Engineer: The target is the outer membrane lipoprotein Blc from Rikenellaceae.

Target sequence: MMEQDTIQNFDLKRYLGKWYEIARLDNRFERGLYAVTAEYSMRRDGKVRVVNSGRRGAPDGPVSRAEGKAKPGAPDDPRKPGFLKVSFFWIFYSPYYILEIDPDYQYVLVGGKNRKYLWILSRKPTLPQDITRRLIDKARQSGFDTSGLLFTEQSERTVY

Starting minibinder: QISLFFKFRAAFLEYPDDYEGFKKAVRDILREFVGDDDDDFEVDEDELDKLSRKLFRYFKKYL

Here is the predicted structure of the unmutated complex.
């Protein structure tokens, strides 16, 4: 189970804020999107507010925005703080597995359900190639097929 | 939605004195509602219980 592959030393407060999507396994929710970002913040109910933004069809295309929420995936298991679950509609959730993050919370590897979902995120719209290669290697060690990985076109000037 | 509310009402009429039966019926209705998304999503059990208790209490009062 990917839950056991999640990081064991995770600090949610340090994870909050804006992340640029550097790469993804393409999925039905992001197909055709460019300049994709995710923003995380605390809600009053203690869950995490999730705002995913992107551009349809081209890096300067129409804005696509989705708001959801996240909470601990295994709240009773302190060994799995890197396992979250995310909902964009009502009471329907999907797993969110933090597989690798650097000590300064500048880049992260995230997996999703059934290894069909994979993201490389960064605080900056770019990521050095050696770091990207190490994250891809980590994903392969976790059982992901990275042959179809798409690299997301980004710009620091895109504001959501 | 309106169509989900009608289905929940029908589930209550089948299990008006059986909360666990009603909750199982609500879960089944919700799983059918997500359809093809069932491979990507799951109903959260704690939130299901909260929703089912609210619905059961409501239908007990008004039906």
């Amino acid at each position: 189970m990917m839950e056991q592959d999640t990081i064991q030393n995770f600090d949610l407060k340090r994870y909050l804020g804006k992340w640029y999507e550097i790469a993804r396994l393409d999925n039905r929710f992001e197909r055709g999107l460019y300049a994709v970002t995710a923003e995380y913040s605390m809600r009053r109910d203690g869950k995490v507010r999730v705002v995913n933004s992107g551009r349809r069809g081209a890096p300067d295309g129409p804005v696509s925005r989705a708001e959801g929420k996240a909470k601990p995936g295994a709240p009773d298991d302190p060994r799995k703080p890197g396992f979250l679950k995310v909902s964009f509609f009502w009471i329907f959730y999907s797993p969110y597995y933090i597989l690798e993050i650097d000590p300064d919370y500048q880049y992260v590897l995230v997996g999703g359900k059934n290894r069909k979902y994979l993201w490389i995120l960064s605080r900056k719209p770019t990521l050095p190639q050696d770091i990207t290669r190490r994250l891809i290697d980590k994903a392969r060690q976790s059982g992901f097929d990275t042959s179809g990985l798409l690299f997301t076109e980004q710009s620091e000037r895109t504001v959501y | 939605q309106i169509s989900l509310f009608f289905k929940f009402r029908a589930a209550f009429l089948e299990y008006p004195d059986d909360y666990e039966g009603f909750k199982k019926a609500v879960r089944d209705i919700l799983r059918e509602f997500v359809g093809d998304d069932d491979d990507d999503f799951e109903v959260d059990e704690d939130e299901l219980d909260k929703l089912s208790r609210k619905l059961f209490r409501y239908f007990k009062k008004y039906l």

Analyst: Every structure and outcome here is predicted; none comes from measurement.

Engineer: Is the target predicted to be bound less tightly after changing binder phenylalanine 33 to methionine and aspartate 37 to threonine?

Analyst: No, about equally tightly, so the starting design remains the current lead. Met33, in helix 2, keeps the ring's contacts with target Phe89 and Phe92 and adds Trp90, suggesting a flexible hydrophobic chain also suits this aromatic patch. Loop position 37 makes no lasting contact either way.

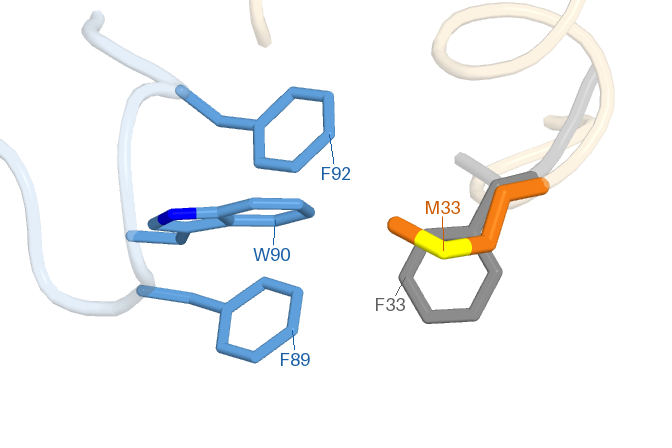
Phenylalanine 33 to methionine, with the old side chain gray, the new one orange, and target Phe89, Trp90 and Phe92 blue. These views use one predicted model apiece and draw its polar contacts as dashes; the text goes by what most predictions agree on, which may be fewer bonds.

Engineer: How does changing phenylalanine 41, valine 43 and leucine 51 all to tryptophan compare with the current lead?

Analyst: It falls short in predicted affinity. Loop residue 41 trades target Phe29 for Phe92 and Tyr93, while the other two keep their partners. Binder Leu4 loses target Trp90 and binder Leu30 loses target Phe92, so the bulk may disturb neighboring packing.

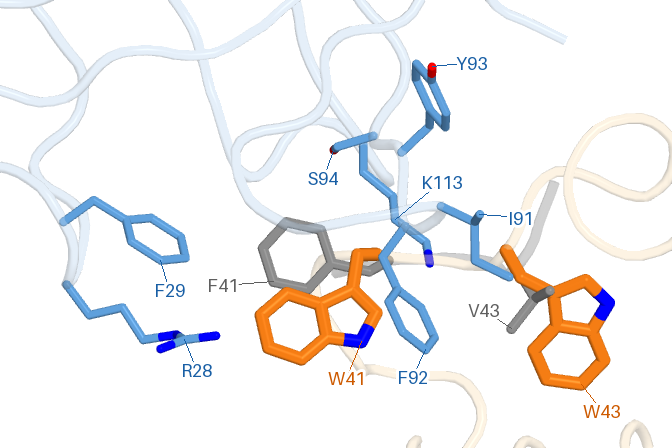
Phenylalanine 41 and valine 43 to tryptophan, with target Phe29, Ile91, Phe92 and Tyr93.

Engineer: Explain whether leucine 4 to aspartate with aspartate 39 to phenylalanine gains or loses affinity.

Analyst: It loses predicted affinity. Leu4, in helix 1, rests against target Trp90; aspartate gives up that contact, plausibly because a charge suits the ring poorly. Position 39 keeps its backbone hydrogen bond to target Lys113, but binder Phe33 loses target Phe89.

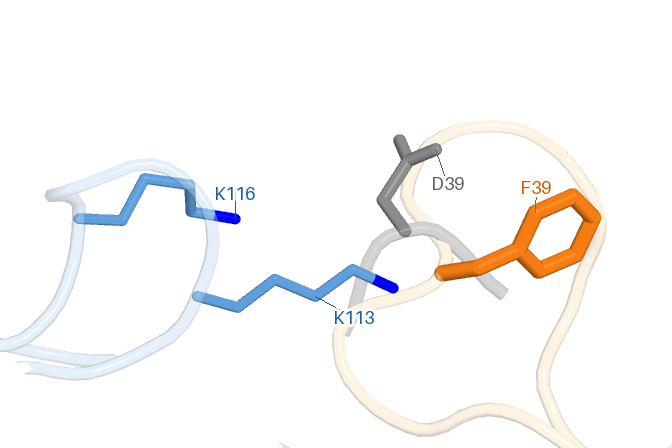
Aspartate 39 to phenylalanine, with target Lys113 and Lys116.

Engineer: Will binding weaken after aspartate 37 to tryptophan, phenylalanine 41 to aspartate and aspartate 44 to leucine?

Analyst: Yes, predicted binding is far weaker. The variant has no reliable placement, so its contacts are unknown. The replacements remove a ring that meets target Phe29 and the Asp44 charge that pairs with target Lys71 and Lys85; either could matter.

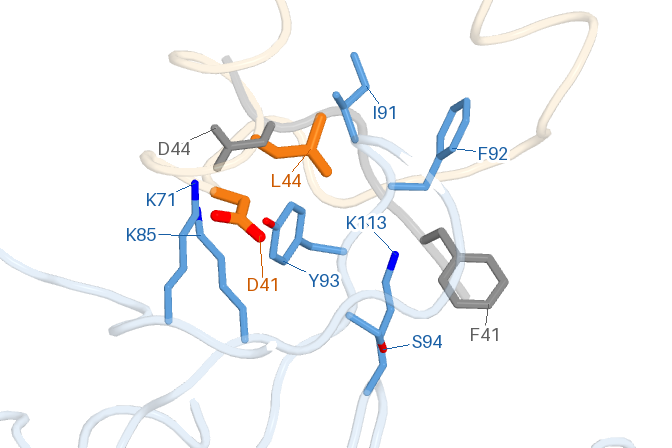
Aspartate 44 to leucine and phenylalanine 41 to aspartate, overlaid on the earlier pose, with target Lys71, Lys85 and Tyr93.

Engineer: How does phenylalanine 33 to tryptophan with aspartate 44 to lysine compare?

Analyst: It falls far short in modelled affinity, again without a trustworthy pose. Binder Lys44 would bring positive charge toward target Lys71 and Lys85, so repulsion is plausible, though the larger ring at 33 may contribute.

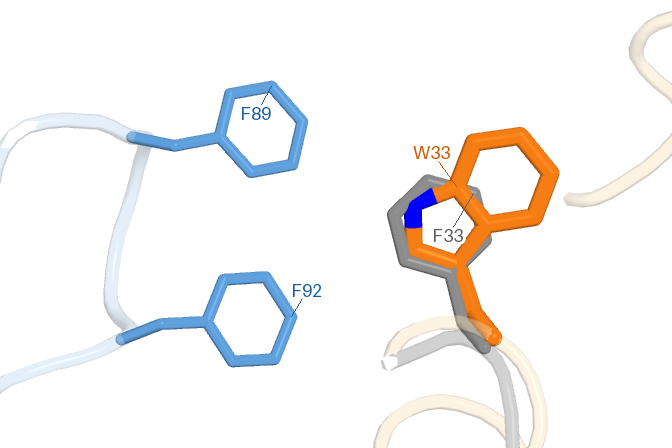
Phenylalanine 33 to tryptophan, overlaid on the earlier pose, with target Phe89 and Phe92.

Engineer: Does leucine 30 to phenylalanine with phenylalanine 41 to tyrosine gain or lose affinity?

Analyst: It loses computed affinity. Phe30, in helix 2, still meets target Trp90, Ile91 and Phe92, and Tyr41 adds target Phe92, Tyr93 and Ser94 to Phe29. Binder Leu4 loses target Trp90, but the contacts do not clearly explain the decline.

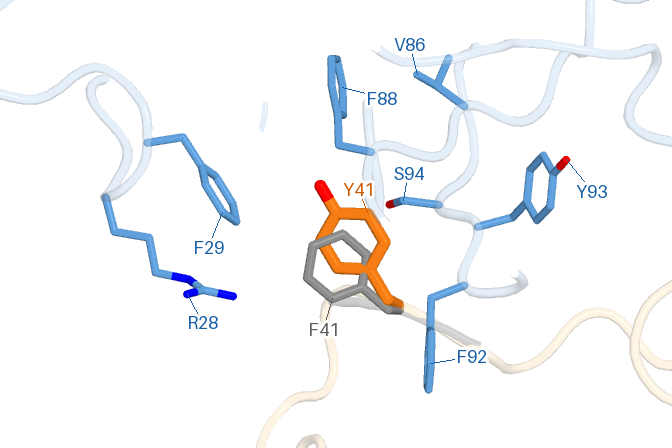
Phenylalanine 41 to tyrosine, with target Phe29, Phe92, Tyr93 and Ser94.

Engineer: Will the target be held less tightly after glutamate 42 to valine and valine 43 to leucine?

Analyst: No, about as tightly in the prediction, and neither is kept. Residue 42 hydrogen-bonds to target Tyr93 backbone to backbone, which valine can also do. Leu43 preserves the hydrophobic contact with target Ile91 and Phe92.

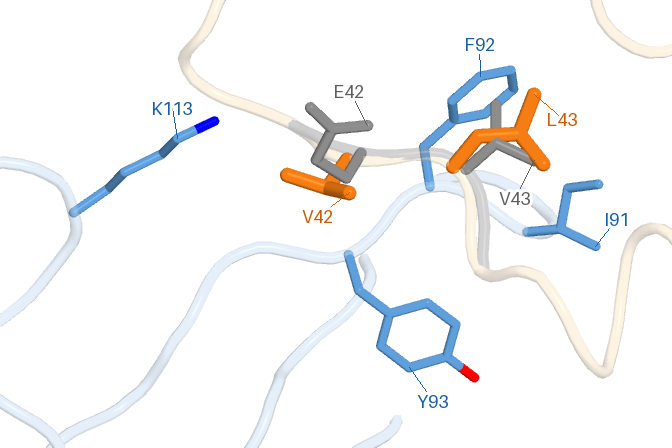
Glutamate 42 to valine and valine 43 to leucine, with target Ile91, Phe92 and Tyr93.

Engineer: How do leucine 30 to aspartate, aspartate 40 to serine and leucine 51 to phenylalanine compare with the current lead?

Analyst: Together they fall short in predicted affinity. Ser40 keeps the loop's hydrogen bonds to target Ser94 and Tyr117 but loses its salt bridges to target Arg28 and Lys116. Asp30 loses target Ile91 and puts a charge against aromatic rings, probably another cost. Target Trp90 still meets binder residue 51 but no longer Leu4.

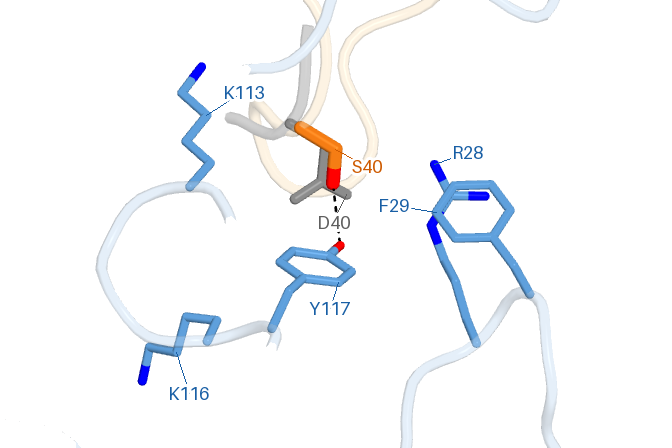
Aspartate 40 to serine, with target Arg28, Lys116 and Tyr117.

Engineer: Explain whether leucine 30 to tyrosine with aspartate 40 to proline gains or loses affinity.

Analyst: It loses a great deal of predicted affinity. Tyr30 adds target Phe89, but Pro40 forfeits both salt bridges and the hydrogen bond to target Tyr117. Binder Asp39 and Glu47 also lose hydrogen bonds. Extra packing apparently cannot replace these polar contacts.

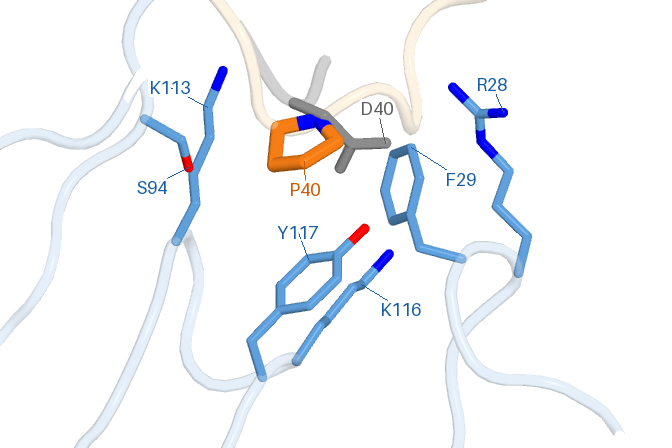
Aspartate 40 to proline, with target Arg28, Phe29, Lys116 and Tyr117.

Engineer: Will binding weaken after aspartate 18 to threonine and aspartate 38 to phenylalanine?

Analyst: No, it is predicted to tighten, and this becomes the current lead. Neither aspartate has a stable target contact, nor does Thr18. Phe38 gains a backbone hydrogen bond to target Lys113, and binder Phe41 reaches target Tyr93. The loop may settle better, though neither replacement can be credited alone.

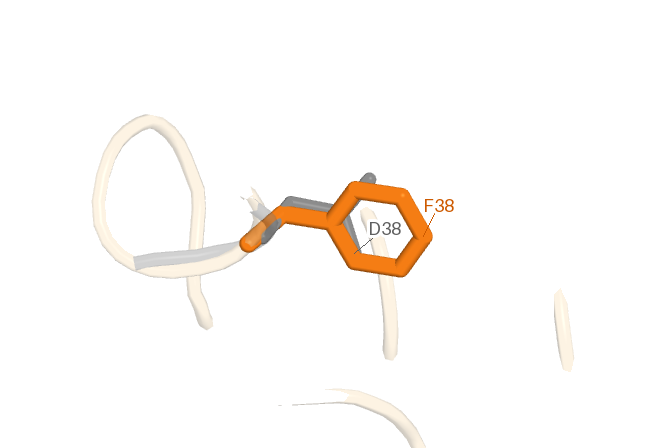
Aspartate 38 to phenylalanine, with no target residue near enough to draw.

Engineer: How does changing glutamate 47 and leucine 48 to methionine compare with this new lead?

Analyst: It falls far short in expected affinity. Met47, in helix 3, still lies against target Ile91 and Tyr93, but loses the salt bridges to target Lys47 and Lys71 and the hydrogen bond to Tyr93. Binder Asp44 also loses target Lys85. Residue 48 only grazes target Ile91 either way, so the missing charge is the likelier cause.

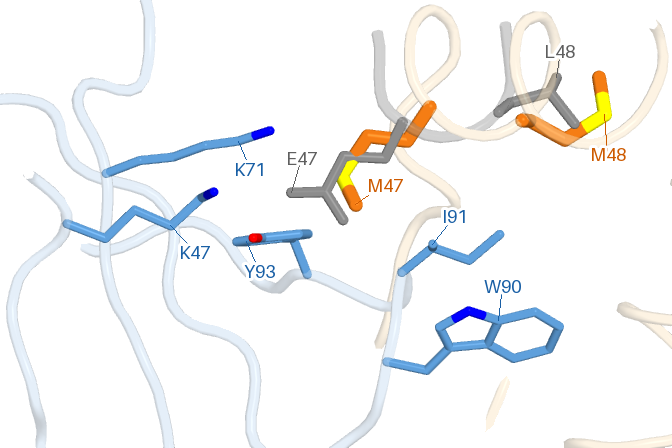
Glutamate 47 and leucine 48 to methionine, with target Lys47, Lys71, Ile91 and Tyr93.

Engineer: Does aspartate 39 to tyrosine with aspartate 44 to glutamine gain or lose affinity?

Analyst: It loses heavily in the prediction. Gln44 keeps the backbone bond to target Ile91, but the salt bridges to target Lys71 and Lys85 give way to packing and a hydrogen bond, suggesting polarity cannot substitute for charge. Tyr39 meets target Arg28, which loses its salt bridges to binder Asp37 and Asp40.

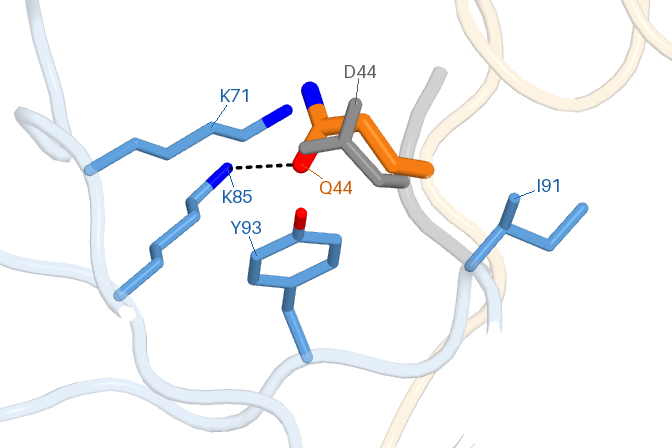
Aspartate 44 to glutamine, with target Lys71, Lys85, Ile91 and Tyr93.

Engineer: Will binding weaken after glycine 21 to aspartate, aspartate 39 to proline and arginine 53 to lysine?

Analyst: No, modelled binding is tighter, and all three join the current lead. Helix positions 21 and 53 have no persistent target contact. Where Asp39 only skims the target, Pro39 sits against target Arg28 and Phe29, and binder Phe38 swaps its hydrogen bond for packing with target Phe88 and Phe89. Proline may stiffen the loop in a shape whose packing outweighs the two salt bridges lost at target Arg28.

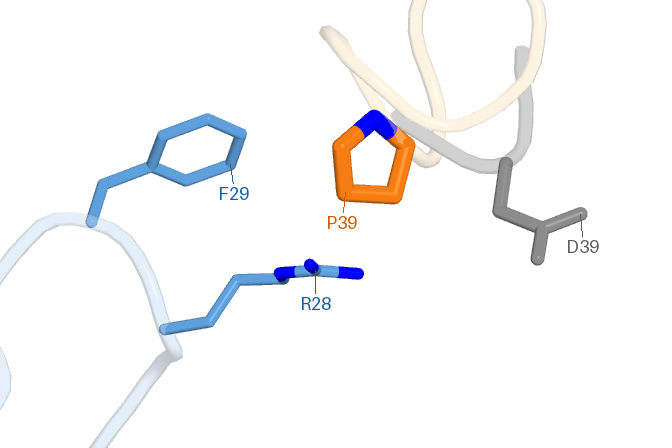
Aspartate 39 to proline, with the old binder overlaid on the new pose beside target Arg28 and Phe29.

Engineer: How do serine 3 to threonine, aspartate 37 to tyrosine and phenylalanine 41 to threonine compare with that lead?

Analyst: They fall short in predicted affinity. Binder Phe41 now touches target Phe29, Phe88, Phe92, Tyr93 and Ser94; the smaller threonine keeps only Phe92 and Tyr93, and neighboring loop residues lose packing too. Thr3 has no regular partner, and Tyr37 just brushes target Arg28.

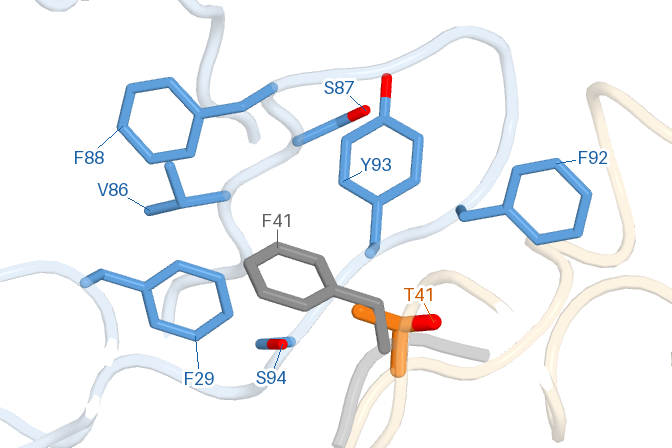
Phenylalanine 41 to threonine, with target Phe29, Phe88, Phe92 and Tyr93.

Engineer: Does glutamine 1 to glutamate with phenylalanine 41 to threonine gain or lose affinity?

Analyst: It loses computed affinity. Position 1 makes no lasting contact, so the likelier cause is Thr41 again failing to reach target Phe29, Phe88 and Ser94.

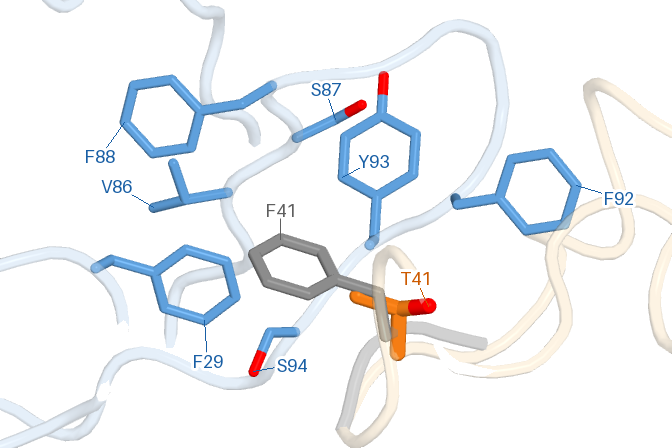
Phenylalanine 41 to threonine, with target Phe29, Phe88 and Ser94.

Engineer: Will binding weaken after aspartate 17 to lysine and phenylalanine 41 to threonine?

Analyst: Yes, it is predicted to weaken. Position 17 has no stable partner, and Thr41 sheds the same contacts, although binder Leu30 gains target Ile91. Similar losses across rounds with different companions point to the missing ring.

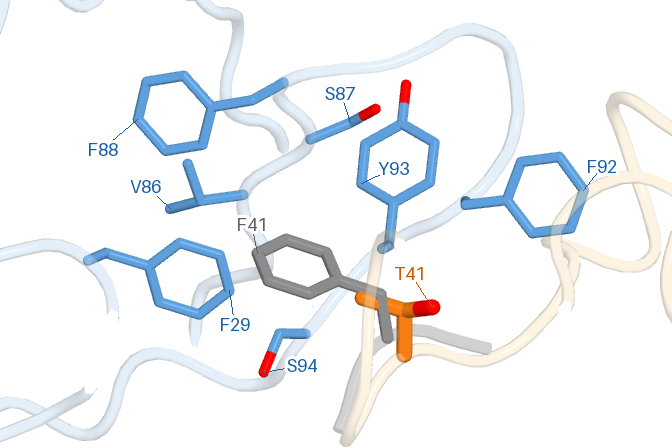
Phenylalanine 41 to threonine, beside target Phe29, Phe88 and Phe92.

Engineer: How does serine 3 to threonine with valine 34 to alanine compare?

Analyst: It closely matches the current lead in predicted affinity and is not kept. Thr3 has no lasting contact, and Ala34, in helix 2, still reaches target Phe92, so a small side chain seems sufficient. Binder Phe38 loses target Phe88, while binder Leu30 gains target Ile91.

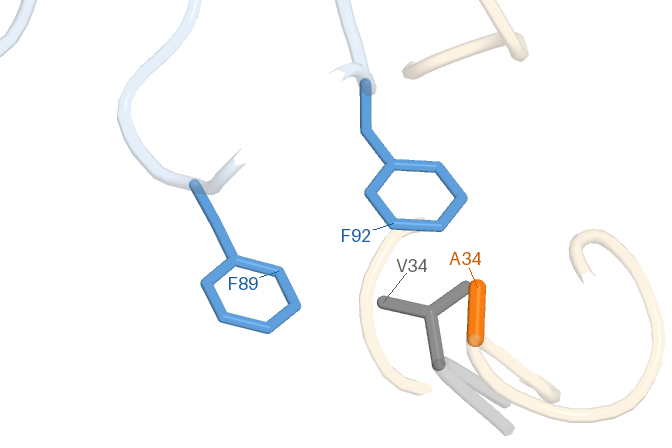
Valine 34 to alanine, with target Phe89 and Phe92.

Engineer: Explain whether phenylalanine 41 to threonine with glutamate 47 to lysine gains or loses affinity.

Analyst: It loses a great deal of modelled affinity. Beyond the lost ring, binder Lys47 gives up glutamate's salt bridges and hydrogen bond and sits near the target's own Lys47, like charge against like. Binder Asp44 also loses target Lys85. The drop exceeds those in the other Thr41 rounds, implicating the charge reversal.

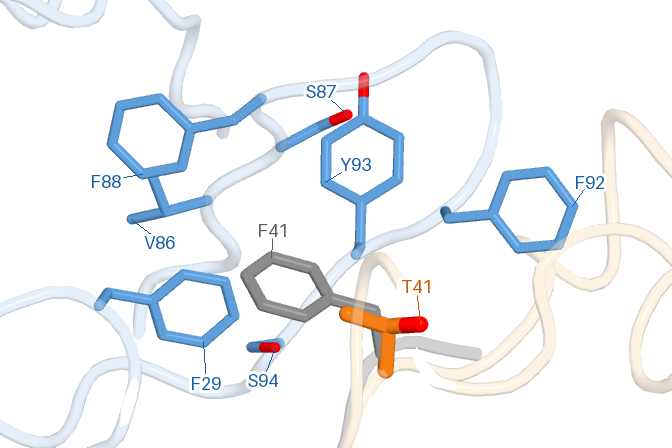
Phenylalanine 41 to threonine, beside target Phe29, Phe88 and Tyr93.

Engineer: Will binding weaken after phenylalanine 33 to leucine, aspartate 36 to tyrosine and aspartate 40 to isoleucine?

Analyst: Yes, it is expected to weaken. Ile40 adds packing but loses the salt bridge to target Lys116 and the hydrogen bond to target Tyr117. Leu33 shifts from target Phe89 to Phe92, Tyr36 finds no firm contact, and binder Phe38 leaves target Phe88 and Phe89. The cost may be shared.

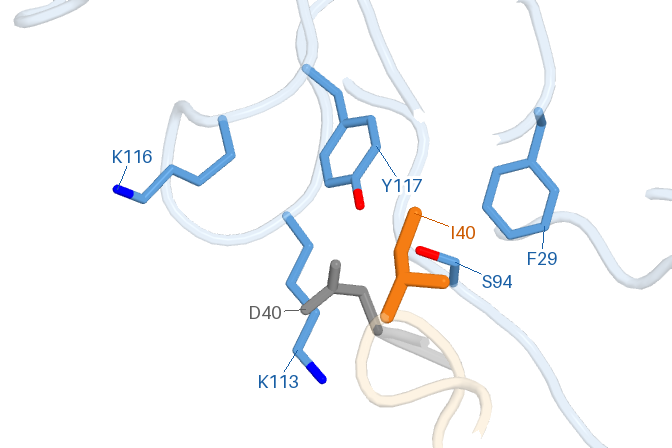
Aspartate 40 to isoleucine, with target Phe29, Lys116 and Tyr117.

Engineer: Which design is best overall?

Analyst: The one combining aspartate 18 to threonine, glycine 21 to aspartate, aspartate 38 to phenylalanine, aspartate 39 to proline and arginine 53 to lysine. Its predicted binding is far better than the starting design's, with a confidently modelled interface.

Final sequence: QISLFFKFRAAFLEYPDTYEDFKKAVRDILREFVGDDFPDFEVDEDELDKLSKKLFRYFKKYL

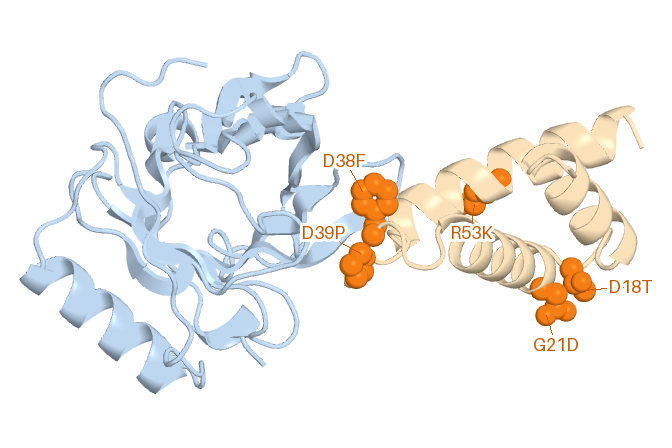
The final complex, with the target pale blue, the binder pale orange and side chains that differ from the start as orange spheres.

Engineer: What does this target want from a binder?

Analyst: The predictions favor hydrophobic packing flanked by acidic side chains. Binder Asp44 and Glu47 pair with the target's cluster of Lys47, Lys71 and Lys85, while binder Asp40 engages target Lys116 and Tyr117. Between them, phenylalanine is favored at 41 against the target's aromatic rings. Binder Phe38 and Pro39 extend that packing, though each arrives alongside other replacements.

Binder Leu4, Leu30 and Leu51 cover target Trp90, and the backbones of 42 and 44 bond to target Tyr93 and Ile91. Positions 33, 34, 42 and 43 appear to tolerate modest nonpolar replacements. The predictions argue against removing the negative charge at 40, 44 or 47, shrinking 41, putting aspartate at 4 or 30, or crowding the existing hydrophobic contacts with larger rings.